# Mutating a nanobody against a DUF86 protein

The target was a DUF86 domain-containing protein from Acetobacteraceae: MGRRGTRERLEDIRAAAEDALAFAGELDEAAFAVLAETDRRTYRALKNALAEIGEAVKLLPPDLLGRHPGVDWRGWAGLRDLVSHQYFSLELPRLRPAVADELPFLLAAVRAELGDATHEA

The starting binder was a nanobody of 118 residues: EVQLVESGGGLVQAGGSLRLSCAASGSDYIFKDARWYRQAPGKQRELVASITTFGTTDYVDSVKGRFTISRDNAENTLYLQMNSLKPEDTAVYYCWDKLSGPSSEEYWGQGTQVTVSS

Residues are numbered sequentially along each chain, without an antibody numbering scheme. The site combined a target loop carrying P69, G70 and D72 with helical stretches running from R74 to L82 and from R94 to F105. The nanobody's CDR2 met the helices and D72, CDR3 reached P69, G70, E102 and F105, and CDR1 placed charged side chains near D72, R74 and E102.

Every structure and binding effect here is a computed prediction, plausible but never measured.

## F to Y at position 54

Changing F to Y at position 54, in CDR2, appeared in the prediction to impair binding severely. The binder's F54 had rested against target G75, W76, L79, L95, A98, V99 and E102, a mostly hydrophobic patch. With tyrosine, no reliable binding arrangement emerged. The only addition was a hydroxyl, which may have lacked room or a hydrogen-bonding partner there.

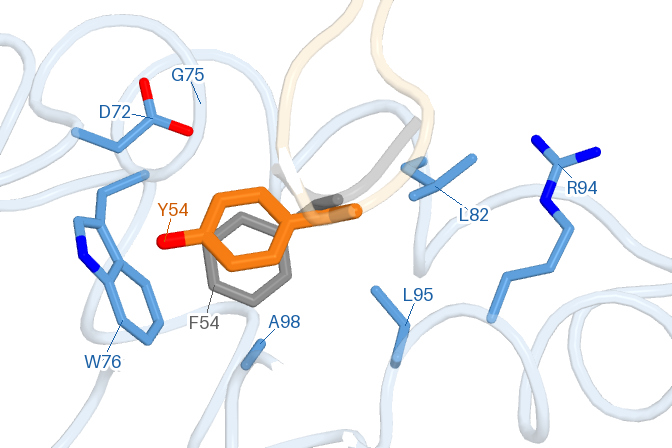
F to Y at position 54 near target G75, W76, L95 and A98, with the old side chain in gray, the new one in orange and target residues in blue. Only one of the repeated predictions is pictured each time, with dashes for its possible hydrogen bonds; the text follows the consensus of the predictions, so the two can differ.

## F to M at position 54 and T to P at position 56

With F to M at position 54 and T to P at position 56, predicted affinity went down. Methionine is hydrophobic, but offers a flexible chain in place of a flat ring. The binder's T56 had only grazed target G78 and L82, though proline could have constrained the CDR2 backbone. The complex became uncertain, and either mutation might have been responsible.

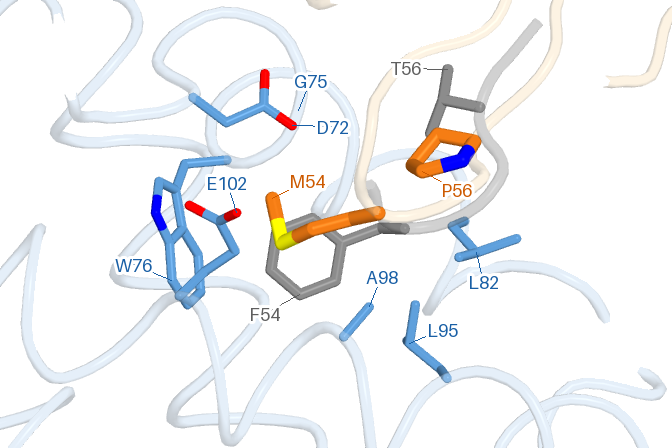
F to M at position 54 and T to P at position 56, with target G75, W76, L82 and L95.

## F to L at position 54 and S to N at position 104

There was reason to expect weaker binding from F to L at position 54 combined with S to N at position 104. Leucine offered the hydrophobic patch less surface than phenylalanine, while asparagine put a larger polar group where CDR3 had lain against target P69. The variant could not be placed with confidence, and the two effects could not be separated.

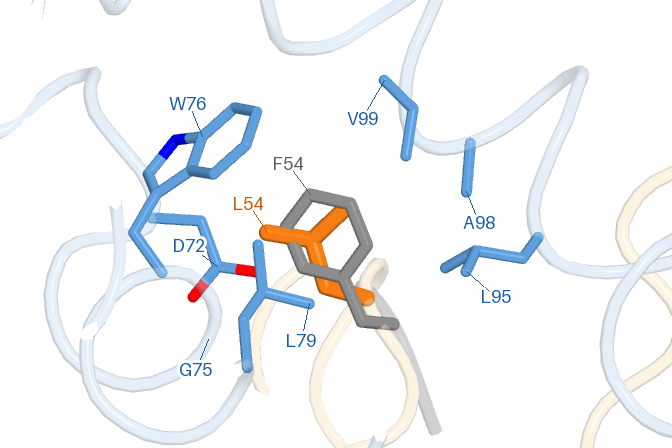
F to L at position 54, with target W76, L79, L95 and V99.

## F to V at position 54

Relative to the current lead, still the starting design, V at position 54 weakened the predicted association. It too lacked a dependable placement. Valine is short and branches close to the backbone, so it probably could not reach across the patch from target W76 to V99. Hydrophobicity alone seemed insufficient.

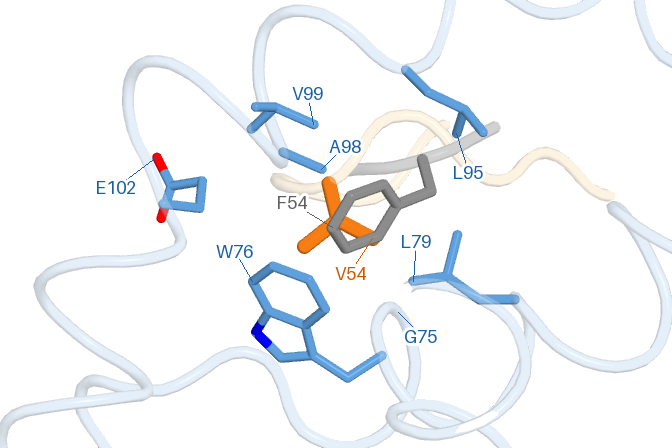
F to V at position 54, with target W76, L79, A98 and V99.

## R to Y at position 35 and F to E at position 54

The variant with R to Y at position 35 and F to E at position 54 was heavily impaired in predicted binding. The binder's R35 had sat close to target R74, so tyrosine removed a possible repulsion. Glutamate, however, brought a negative charge to a greasy patch bordered by target E102. That is a plausible reason why no convincing complex formed, although neither mutation was tested alone.

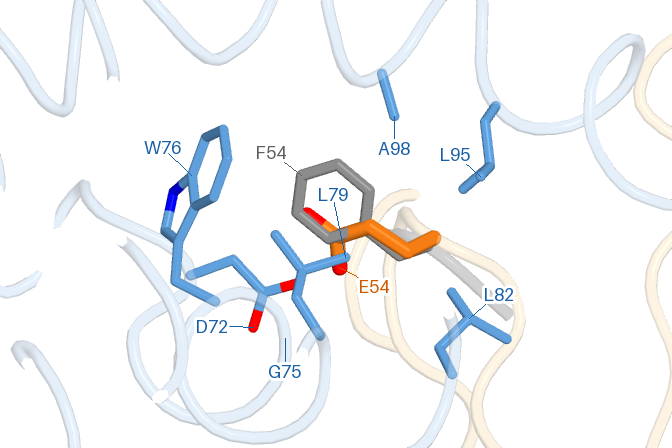
F to E at position 54, laid onto the earlier design's pose, with target G75, W76, L79 and L95.

## S to A at position 104

The next mutation was S to A at position 104, and the modelled hold on the target became tighter. Both residues lay against target P69, so the contact partner did not change. A plain methyl group may have suited proline's nonpolar ring better than a hydroxyl did. This variant became the current lead.

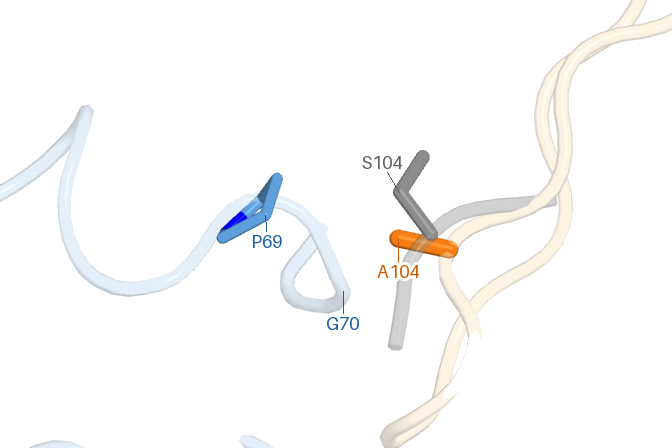
S to A at position 104, with target P69 and G70.

## T to S at position 53 and K to R at position 98

Together, T to S at position 53 and K to R at position 98 appeared to improve predicted binding. Serine kept everything threonine had done, hydrogen bonding to target D72, including through the backbone, and touching D72 and E102.

In the current lead, the binder's K98 had hydrogen bonded to the backbone of target P69. Arginine, with its broad, flat tip, kept that bond and also packed against the proline. Elsewhere, binder K32 gained a salt bridge to target D101. The credit belonged to the pair, and both mutations were carried forward alongside A104.

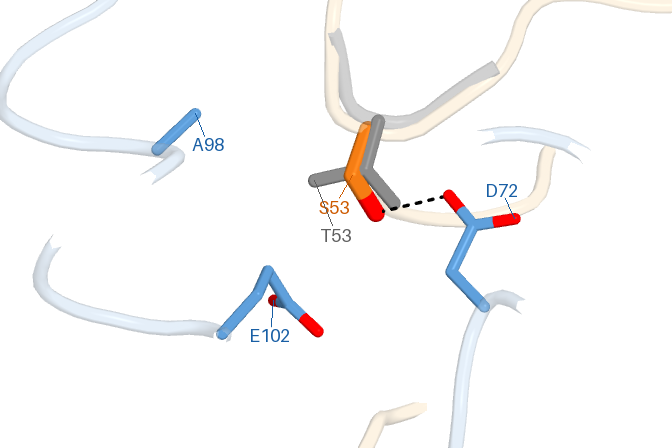
T to S at position 53, with target D72, A98 and E102.

## A to V at position 104

With A to V at position 104, computed affinity fell. Valine still touched target P69, so the contacts alone did not explain the decline. Its extra methyl groups may have fitted awkwardly where CDR3 approached the target loop. Alanine stayed.

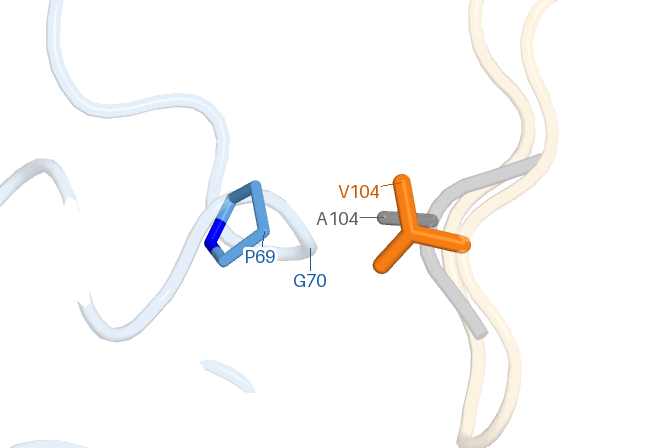
A to V at position 104, with target P69 and G70.

## S to E at position 53

Changing S to E at position 53 was expected to make binding much weaker. The binder's serine had sat against target D72 and E102, hydrogen bonding to the former. Glutamate brought a longer, negatively charged side chain to those acidic neighbors, and no trustworthy arrangement was found. Repulsion, perhaps with crowding, was the likely cause.

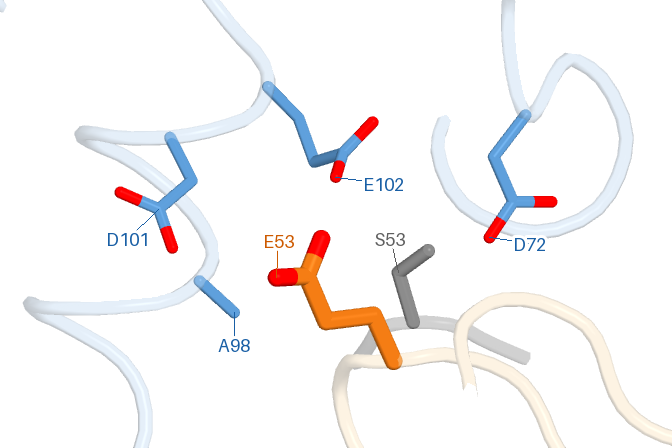
S to E at position 53, laid onto the earlier design's pose, with target D72, D101 and E102.

## E to R at position 105 and E to I at position 106

Relative to the current lead, E to R at position 105 with E to I at position 106 left the predicted association about the same. Neither binder position made lasting contact with the target before or after, which may explain why such a big change in charge mattered so little. Binder D33 gained contact with target D72, while binder R98 lost its packing against P69. The pair was not kept.

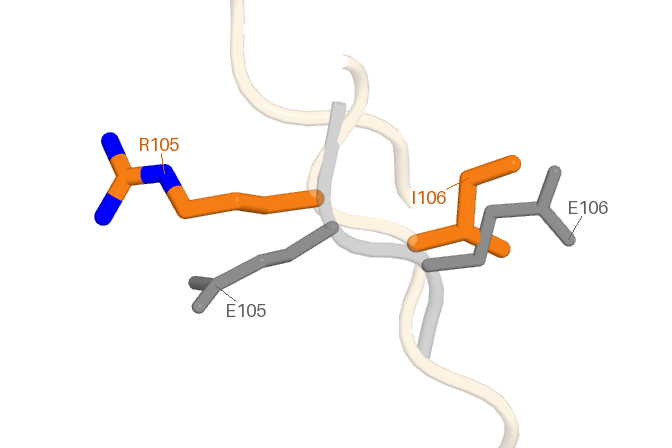
E to R at position 105 and E to I at position 106, with no target residue near enough to draw.

## F to S at position 54

In predicted binding, the variant with F to S at position 54 was badly impaired. The current lead's phenylalanine had covered target G75, W76, L79, A98, V99 and E102. Small, polar serine could presumably replace little of that burial, and the nanobody's placement became uncertain.

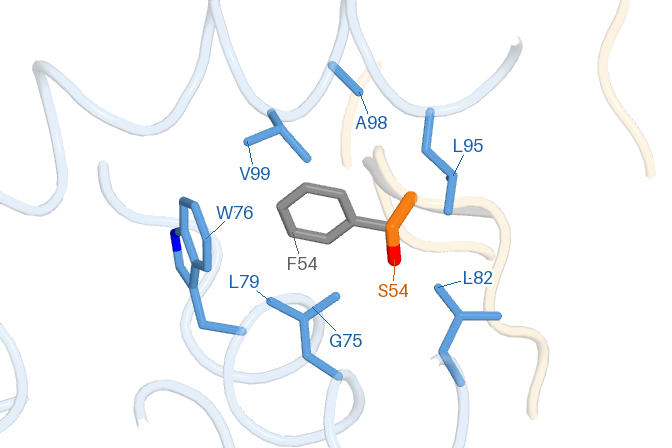
F to S at position 54, laid onto the earlier design's pose, with target W76, L79, A98 and V99.

## G to A at position 101

Next came G to A at position 101, which loosened the modelled grip. The binder's glycine had made a backbone-to-backbone hydrogen bond with target G70, whereas alanine kept no consistent contact. Glycine can adopt backbone angles that other residues find costly, and CDR3 may have needed that freedom to meet the target loop.

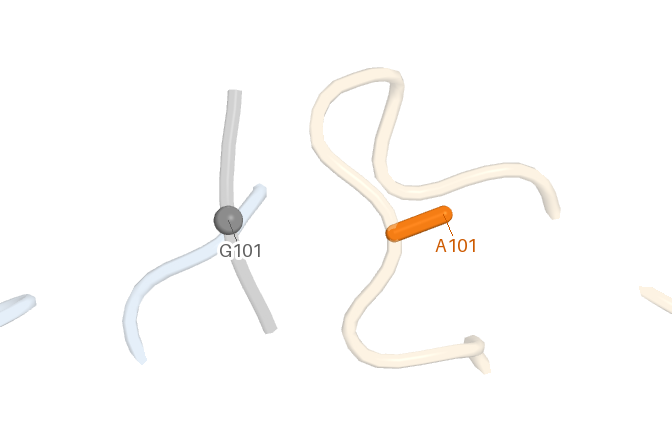
G to A at position 101, with the old binder laid onto the new pose and no target residue near enough to draw.

## A to L at position 104

Changing A to L at position 104 appeared to impair computed binding greatly. Leucine still lay against target P69, but binder R98 no longer packed there. The bulkier side chain may have displaced its neighbor. Alanine had fared best, valine worse and leucine far worse, suggesting tight space beside the proline.

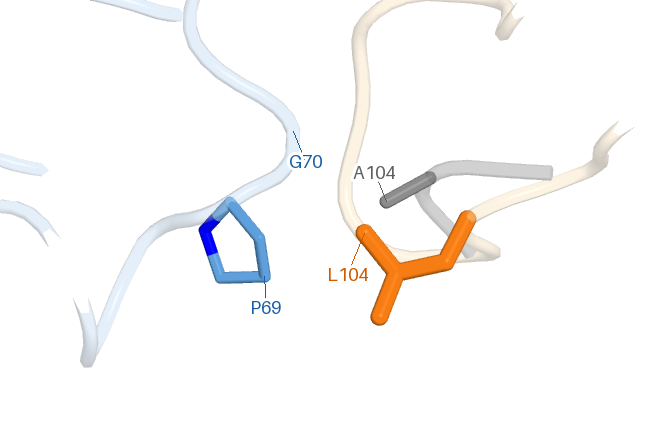
A to L at position 104, with target P69 and G70.

## R to L at position 98

With R to L at position 98, predicted affinity dropped. Leucine's side chain could not supply arginine's hydrogen bond to the backbone of target P69, and it only brushed P69, G70, V71 and D72.

The changes spread further. Binder K32 gained a hydrogen bond to the backbone of target G70 but lost its salt bridge to D101. Binder S100 lost both its hydrogen bond to target E102 and its packing against F105. Arginine may therefore have helped position the neighboring residues.

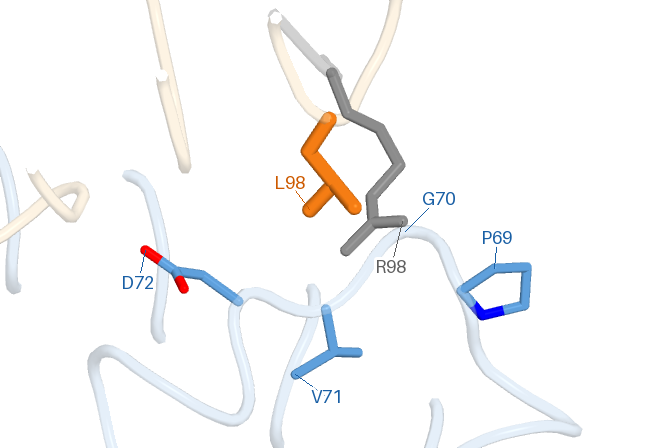
R to L at position 98, with target P69, G70, V71 and D72.

## R to Q at position 98

There was reason to expect far weaker binding from R to Q at position 98. Glutamine can donate hydrogen bonds, but it is shorter and uncharged, and it made only glancing contact with target P69. Binder K32 again lost its salt bridge to target D101, while gaining packing against E102. Both replacements suggested that reach and perhaps charge mattered, though the contacts did not explain why glutamine fared worse than leucine.

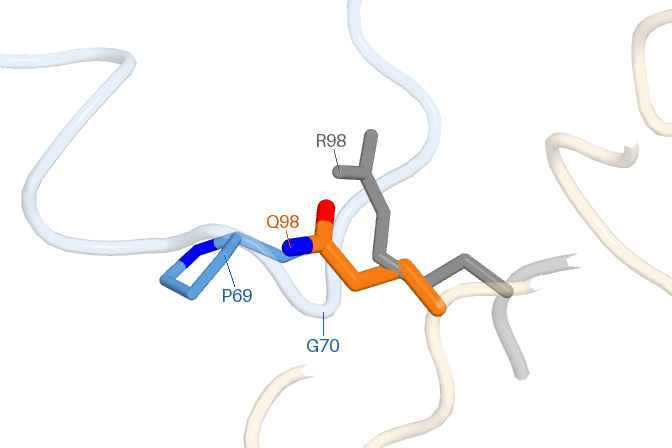
R to Q at position 98, with target P69 and G70.

## L to Q at position 99

Relative to the current lead, L to Q at position 99 strengthened the predicted association. Both side chains merely skimmed target G70, so no new contact accounted for the gain. A polar residue may have sat more comfortably at this edge of the interface. The mutation was kept.

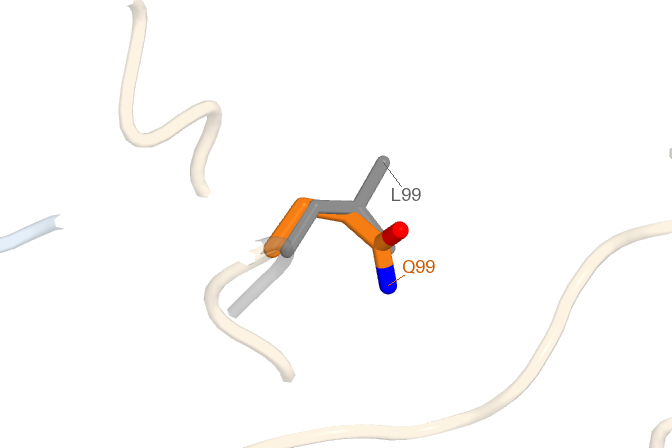
L to Q at position 99, with no target residue near enough to draw.

## The resulting nanobody

That variant was the best overall: EVQLVESGGGLVQAGGSLRLSCAASGSDYIFKDARWYRQAPGKQRELVASITSFGTTDYVDSVKGRFTISRDNAENTLYLQMNSLKPEDTAVYYCWDRQSGPSAEEYWGQGTQVTVSS

It carried T to S at position 53, K to R at position 98, L to Q at position 99 and S to A at position 104. It was predicted to bind far better than the starting design, with a confidently modelled interface. The salt bridge from binder K32 to target D101 did not persist in this structure, although the one to E102 was present.

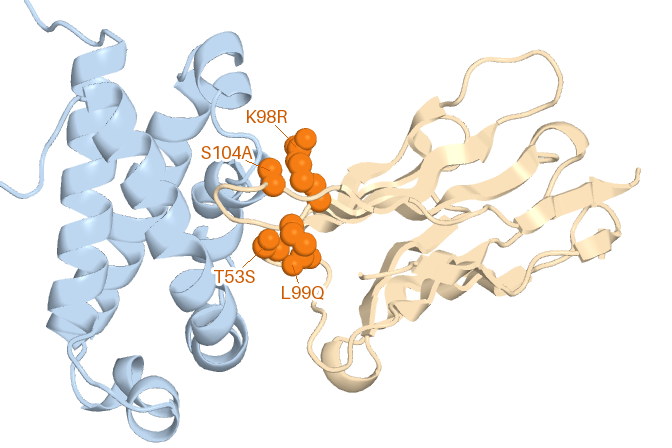
The whole final complex, with the target in pale blue, the binder in pale orange and side chains that differ from the start as orange spheres.

## What this target wants from a binder

The predictions favored phenylalanine at binder position 54, against the hydrophobic patch around target W76, L79 and V99. Every variant that replaced it fared worse, even with tyrosine. Next door, position 53 suited a small hydroxyl-bearing residue that could bond to target D72, and glutamate was strongly disfavored. Binder S50 and T52 also met target R74, and K32 and S100 engaged target E102, though none of these was mutated.

Along the target's P69 and G70 loop, the predictions favored arginine at binder position 98 for hydrogen bonding and packing, glycine at 101 for the backbone contact, and alanine at 104 for a compact fit. Glutamine was preferred to leucine at 99, while binder positions 105 and 106 tolerated a joint change. The things to avoid were losing the phenylalanine, adding an acid beside target D72, swapping arginine 98 for a shorter neutral residue, and adding bulk at 101 or 104.